# Side-chain choices in a minibinder against a phage GP46 family protein

The target is a phage GP46 family protein, or possibly one domain of it: MGTDAAIDTLRGDYTGERIASLANAVYLRLMTPLGSWWGDTALGSRLHELAREKDVPRIRRLAAQYAEQALAPLLTDGRARAVTVTAAQPHDGRCILHVTVTDATGQQQTYTHPVRVA

The starting design is a 93-residue minibinder: SVIINFKLGGKNRRREVESFEKDGKVFIKMVLLEDGKVIFGVLVDVTEIYELIKSGKASLEEVKNKFRKLLKGKVSDLNIFMFIYVLQQRANQ

The predicted pose of the binder on its target:
Amino acid sequence: MGTDAAIDTLRGDYTGERIASLANAVYLRLMTPLGSWWGDTALGSRLHELAREKDVPRIRRLAAQYAEQALAPLLTDGRARAVTVTAAQPHDGRCILHVTVTDATGQQQTYTHPVRVA
Amino acid sequence: SVIINFKLGGKNRRREVESFEKDGKVFIKMVLLEDGKVIFGVLVDVTEIYELIKSGKASLEEVKNKFRKLLKGKVSDLNIFMFIYVLQQRANQ
Repeated sequence: MGTDAAIDTLRGDYTGERIASLANAVYLRLMTPLGSWWGDTALGSRLHELAREKDVPRIRRLAAQYAEQALAPLLTDGRARAVTVTAAQPHDGRCILHVTVTDATGQQQTYTHPVRVA
Repeated sequence: SVIINFKLGGKNRRREVESFEKDGKVFIKMVLLEDGKVIFGVLVDVTEIYELIKSGKASLEEVKNKFRKLLKGKVSDLNIFMFIYVLQQRANQ
């Protein structure tokens, strides 16, 4: 048994649970190929499709668009107040997504998510 | 294991989750760190749920409900989805 005496700070800090849950949701929706998830084929993104594209300027728009689409359900179910996605292309076979999610309490979590492009 | 790095309030956060087997049981361990310090954590025996997932016969809602009972409402569906994801990956190995 792992003896890492489950450092469960939840007894007085449910804030950590909410922070972790939003991070998990963002990760799953961006990293899961759309249509591949057990029991909910609407969960996921088309970001994996960009690996087959040329590293041209329109990829920034597609990556941001696909990420926004993947994260939109967080807005409709009230777990996020806002989602902002911007993209940068260092033109080294990557597109870098900068994702900002404003949670239901108004706090912003920001993620840097690299995406492979041909 | 699944690791997510992000920022909140100018501080670096890292969320780690893994499953492991010990003494014939399967566990989920999740931690959230703020600048290297654990500020939230879960360690739980998920053997029954893991076997249910492996069987392929349970619905997603049934598995979610078993997690809700196991975790006594302390953990939201978003974290439960991550646990299911990790256990499904383990089952597919």

The site centres on a helical stretch of the target that includes E17, I19, A20, N24, Y27 and L28, met by the binder's strands and third helix. The binder's first strand also pairs with the backbone of target T110, while its second and third helices reach a target loop carrying W37 and W38.

All structures and changes in binding here are computed predictions, not measurements. Each round starts from the best design so far and is compared with it.

## Round 1: F to Y at position 6

Binder F6, in the first strand, rests against target I19, A23, Q109 and Y111. The mutation is predicted to reduce affinity and is dropped. The tyrosine cannot be placed reliably, but its extra hydroxyl may be hard to accommodate in this largely nonpolar patch.

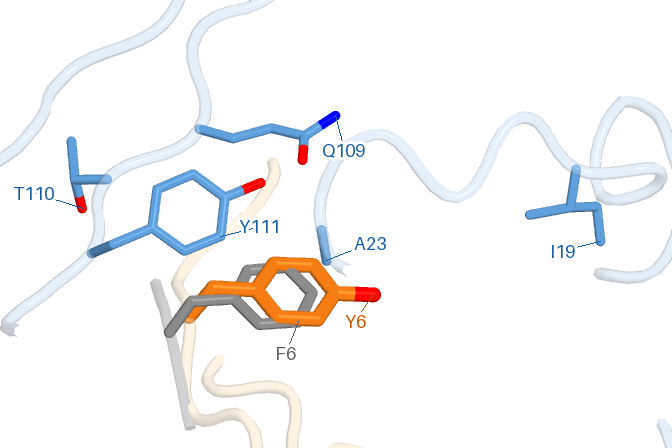
F to Y at position 6 beside target I19, A23, Q109 and Y111, with the old side chain gray, the new one orange and target residues blue. These views use one predicted model apiece and draw its polar contacts as dashes; the text counts only contacts that most of the models share.

## Round 2: S to Q at position 76

Binder S76 sits in a loop and hydrogen-bonds to target E17. The variant seems, in the predictions, to bind about as strongly, so serine stays. Glutamine only brushes target R18 and S21. Elsewhere, packing on target L10 is lost and binder K72 gains a salt bridge to target D4, so gains and losses may cancel.

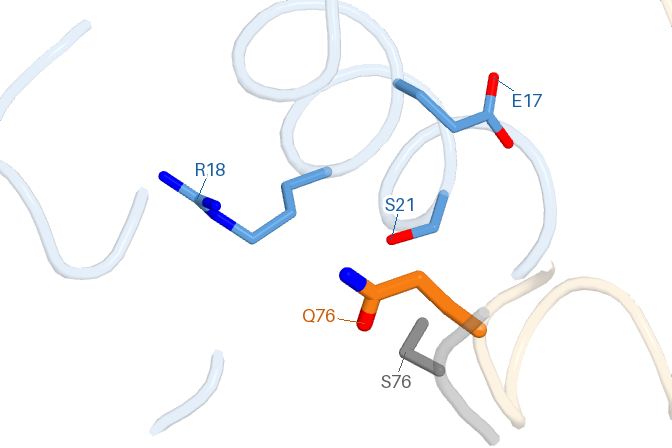
S to Q at position 76, with target E17, R18 and S21.

## Round 3: L to D at position 78

Binder L78, in the third helix, lies against target S21, A25 and R79. The predicted grip tightens, and D78 is carried forward. Aspartate still touches target A25 and forms a salt bridge with target R79. A negative charge probably suits this positive neighbour better than a hydrocarbon does.

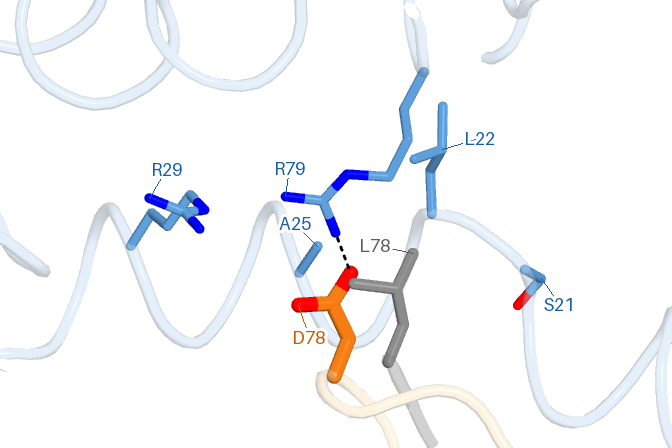
L to D at position 78, with target S21, A25 and R79.

## Round 4: V to L at position 17 and M to L at position 82

Binder V17, in the second strand, has no steady target contact, while binder M82, in the third helix, lies across target N24, Y27 and L28. The pair is predicted to reduce affinity sharply and is dropped.

Binder L17 likewise makes no lasting contact, and L82 misses target L28. Branched leucine may lack methionine's reach and flexibility, although either mutation could contribute.

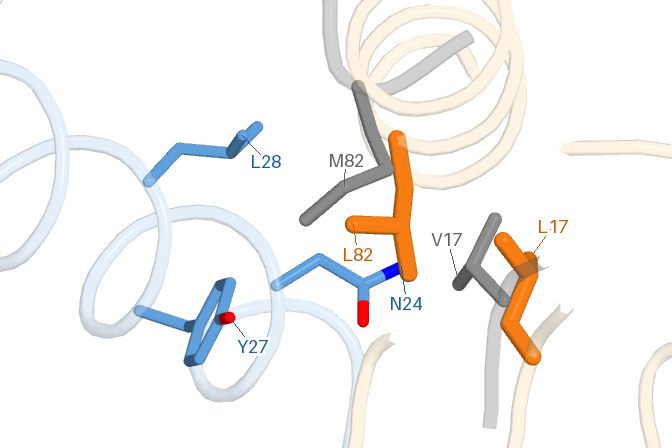
M to L at position 82 and V to L at position 17, with target N24, Y27 and L28.

## Round 5: L to V at position 60 and N to V at position 79

Binder L60, in the second helix, touches target W38 and G39, and binder N79, in the third, hydrogen-bonds to target N24. Modelled binding appears about as strong as before, and neither mutation is kept. Binder V60 retains both neighbours, V79 trades the hydrogen bond for contact with target I19, and binder Q88 meets target W38. The new packing may offset the lost bond.

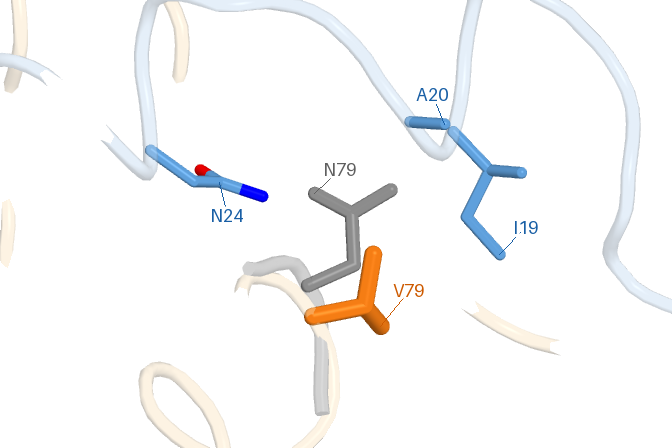
N to V at position 79, with target I19, A20 and N24.

## Round 6: K to N at position 7 and D to Q at position 78

Binder K7, in the first strand, shares a backbone hydrogen bond with target T110, while binder D78 touches target A25 and pairs with target R79. The computed grip loosens, so both mutations are discarded.

Binder N7 preserves the backbone bond, but Q78 only grazes the target. Losing the salt bridge is a plausible cause, consistent with round 3, though the pair does not isolate it.

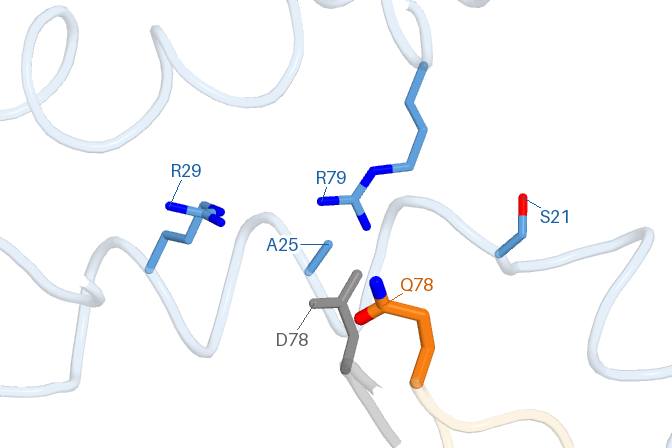
D to Q at position 78, with target S21, A25 and R79.

## Round 7: K to L at position 7 and G to E at position 41

Binder K7 bonds to the backbone of target T110, and binder G41, in the fourth strand, hardly reaches target I7 and R11. Together the mutations are predicted to enhance affinity, and both are kept.

Binder L7 retains the backbone bond. Binder E41 lies against target T9 and makes both a backbone hydrogen bond and a salt bridge with target R11. Nearby, binder I39 gains a backbone bond to target D13, and binder V42 meets target L10. Closer strand pairing may explain the gain, but the result belongs to the pair.

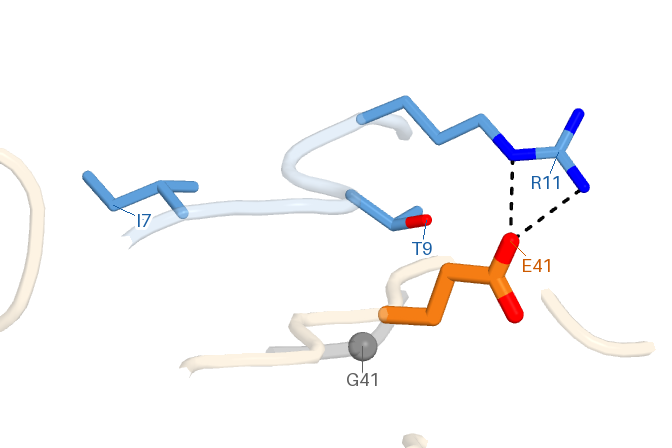
G to E at position 41, with target I7, T9 and R11.

## Round 8: L to I at position 32

Binder L32, in the third strand, now contacts target A20. The variant is predicted to bind far less strongly, so leucine stays. Isoleucine touches target I19 instead, binder R15 loses a salt bridge to target E17, and binder I39 loses its bond to target D13. Branching nearer the backbone may disturb the surrounding fit, even with no change in size.

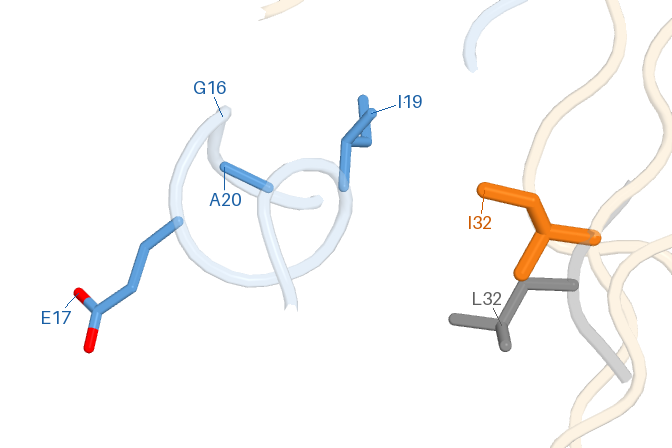
L to I at position 32, with target G16, E17, I19 and A20.

## Round 9: E to K at position 41

Binder E41 touches target T9 and holds target R11 through both backbone and charge. The modelled grip loosens, and glutamate is retained. Lysine makes only glancing contacts, and the backbone bonds from binder I39 and L43 to target D13 and T9 disappear. Repulsion from target R11 probably unsettles the strand, which supports a role for glutamate in round 7.

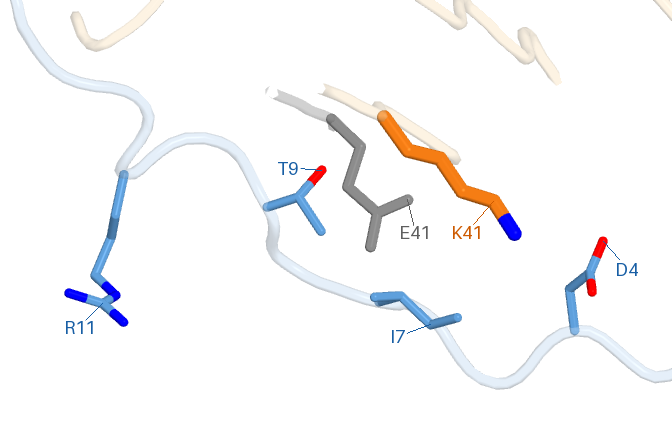
E to K at position 41, with target I7, T9 and R11.

## Round 10: Y to M at position 85

Binder Y85, in the third helix, nestles against target Y27, L28 and W37. The mutation is computed to be affinity-reducing and is dropped. Methionine keeps target L28 and W37 but misses Y27, suggesting that a broad ring spans this patch better.

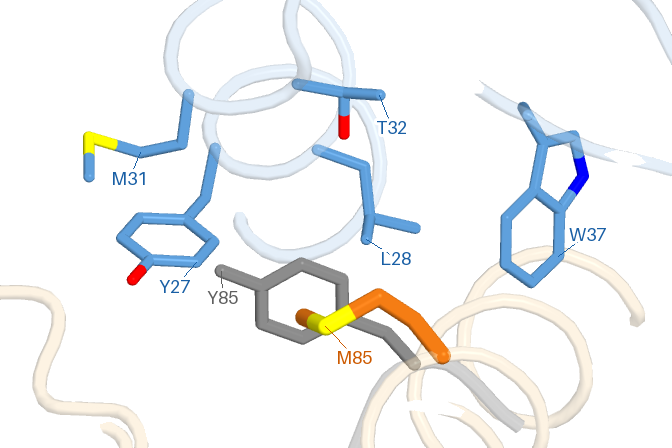
Y to M at position 85, with target Y27, L28 and W37.

## Round 11: R to N at position 15

Binder R15, in the second strand, forms a salt bridge with target E17 and a hydrogen bond with target N24. The predictions suggest that the variant binds more strongly, and N15 is carried forward.

Asparagine keeps the bond to target N24 and touches target A20. Binder I4 gains contact with target N24, and binder F6 exchanges target A20 for I19 and Q109. The shorter side chain may let its neighbours settle well enough to outweigh the lost salt bridge.

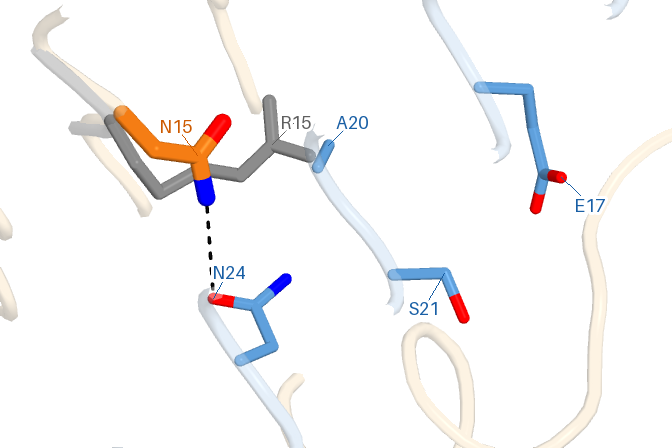
R to N at position 15, with target E17, A20 and N24.

## Round 12: N to Q at position 5 and K to R at position 72

Binder N5, in the first strand, grazes target Y111, and binder loop residue K72 forms a salt bridge with target D4. The pair is predicted to be affinity-neutral and is not kept. Binder Q5 remains marginal, while R72 gives up the bridge to lie against target I7, perhaps an even exchange.

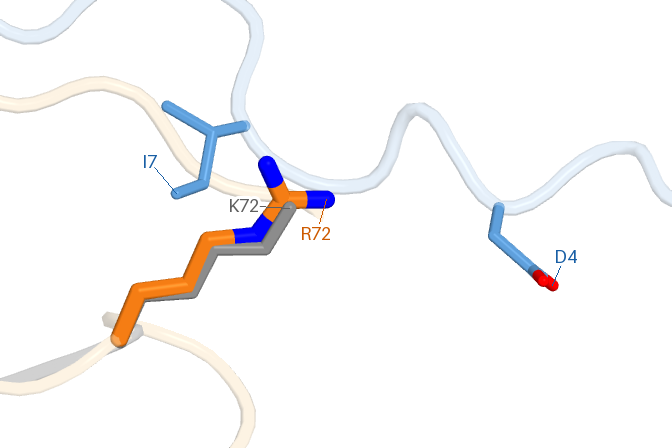
K to R at position 72, with target D4 and I7.

## Round 13: M to V at position 30 and V to E at position 38

Binder M30, in the third strand, touches target A20, and binder V38, in the fourth, touches target R11. The predicted grip loosens greatly, and both mutations are discarded.

Neither new residue holds a steady target contact, and the binder shifts, rearranging the contacts of its first strand. Valine may be too short to reach target A20, but the two effects cannot be separated.

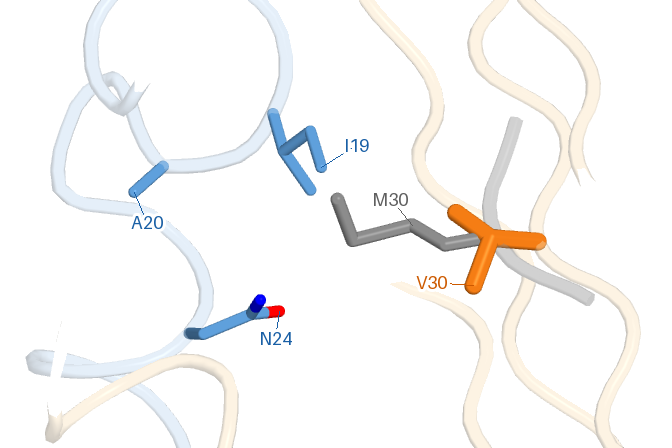
M to V at position 30, with target I19, A20 and N24.

## Round 14: M to S at position 82

Binder M82 spans target N24, Y27 and L28. The variant is expected to bind far less strongly, so methionine stays. Serine reaches only target N24, and binder M30, F40 and N79 each lose contacts too. As round 4 suggests, this position seems to need a long nonpolar side chain that extends to target L28.

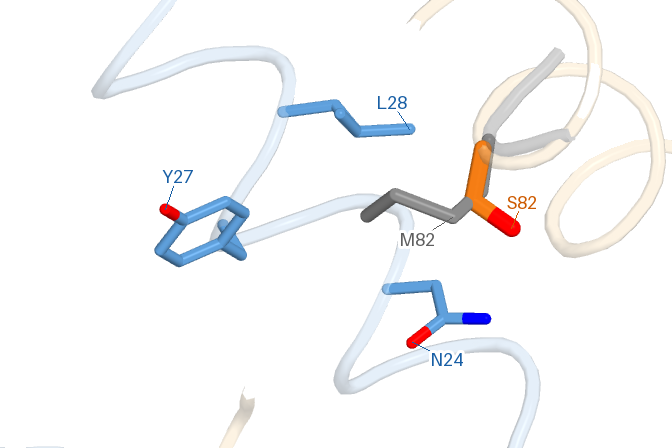
M to S at position 82, with target N24, Y27 and L28.

## Round 15: V to A at position 38

Binder V38 rests against target R11. The computed grip neither tightens nor loosens, and valine stays. Alanine gives up the contact, which therefore appears dispensable. The loss in round 13 more likely involves binder V30, the introduced glutamate, or both.

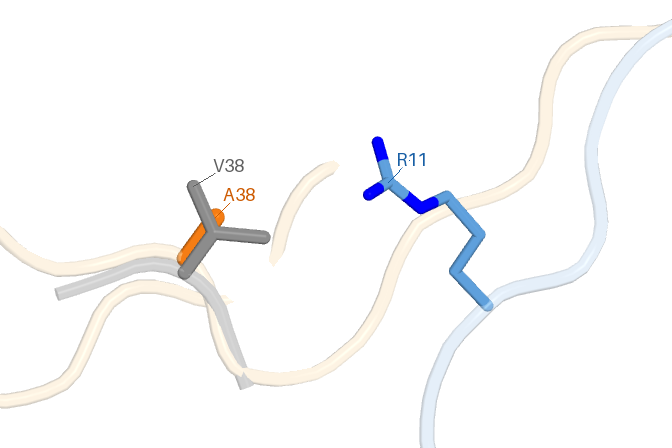
V to A at position 38, with target R11.

## Round 16: A to D at position 58 and V to I at position 63

Binder A58, in a loop, and V63, in the second helix, only skim target W38 at this stage. The change is modelled as affinity-neutral and is not kept. Binder D58 still skims that residue, and I63 has no steady target contact. Such light contacts probably leave little to lose.

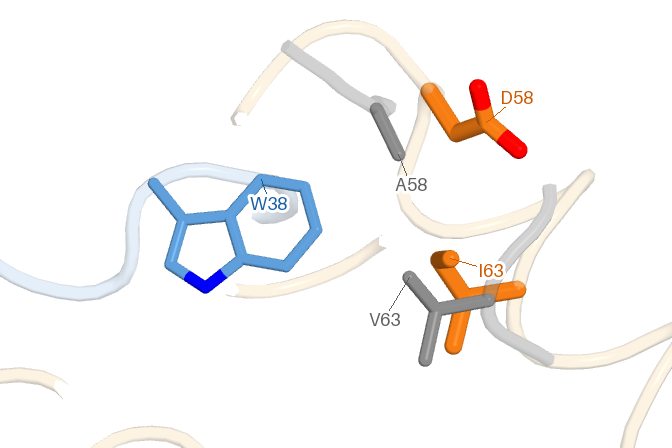
A to D at position 58 and V to I at position 63, with target W38.

## Round 17: L to K at position 7 and F to L at position 81

Binder L7, which reverts to the starting lysine, bonds to the backbone of target T110. Binder F81, in the third helix, lies against target W37. The variant is predicted to bind more strongly, and both mutations are kept.

Binder K7 retains the backbone bond, L81 only brushes target L28 and W37, and binder Q88 gains a hydrogen bond to target W38. These contacts do not clearly explain the gain, and neither mutation can be credited alone.

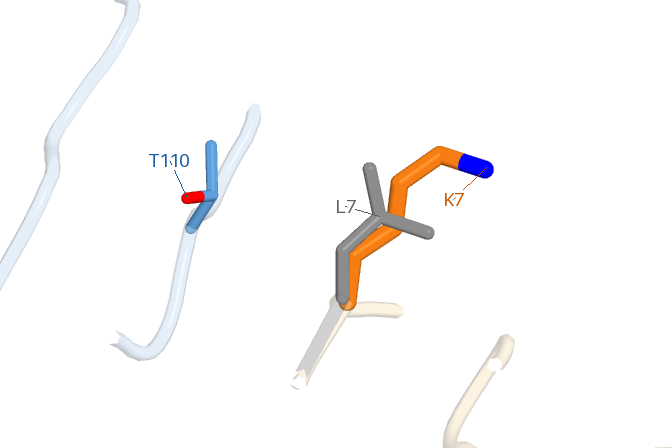
L to K at position 7, with target T110.

## Round 18: L to M at position 43

Binder L43, in the fourth strand, both touches target D8 and T9 and hydrogen-bonds to their backbone. The predicted grip is about unchanged, so leucine stays. Methionine loses the packing on target T9 but preserves the backbone bonds, which may matter more here.

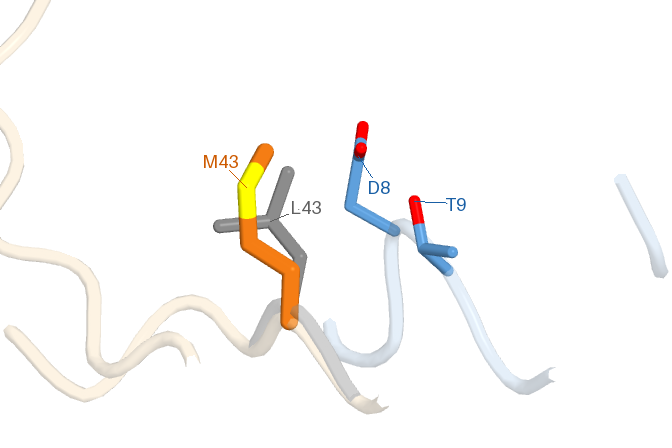
L to M at position 43, with target D8 and T9.

## The best design overall

The design from round 17 ranks highest: SVIINFKLGGKNRRNEVESFEKDGKVFIKMVLLEDGKVIFEVLVDVTEIYELIKSGKASLEEVKNKFRKLLKGKVSDDNILMFIYVLQQRANQ

It differs from the start by R to N at position 15, G to E at position 41, L to D at position 78 and F to L at position 81. Its predicted binding is far better than that of the start, and its interface is modelled with confidence.

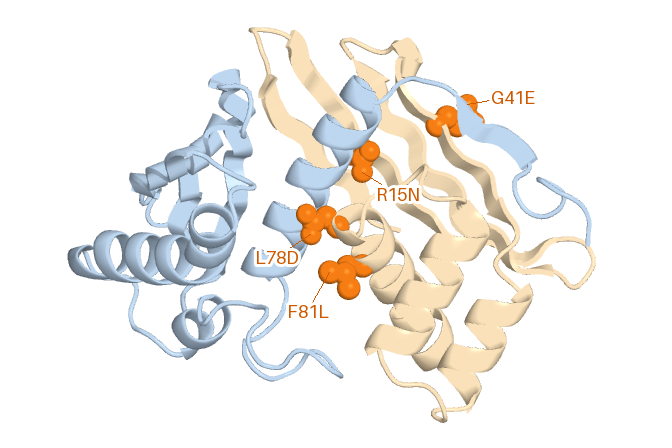
The whole final complex, with the target pale blue, the binder pale orange and the side chains that differ from the start as orange spheres.

## What this target wants from a binder

The predictions favor closely fitted nonpolar side chains over the target's helical stretch. Binder F6, M30 and L32 cover target I19, A20 and A23, while long M82 and aromatic Y85 on the binder cover target Y27, L28 and W37. Beside them, compact binder N15 is preferred to arginine as a hydrogen-bond partner for target N24.

They also favor acidic residues facing target arginines, with binder E41 at target R11 and binder D78 at target R79. Backbone pairing holds the binder's first and fourth strands to the target, and it persists through the side-chain changes tried at binder positions 7 and 43.

The predictions argue against tyrosine at binder position 6, isoleucine at 32, a positive charge at 41, and removing the acid at 78 or the ring at 85. Replacing the methionines at binder positions 30 and 82 with shorter side chains also looks costly, although only position 82 is tested alone.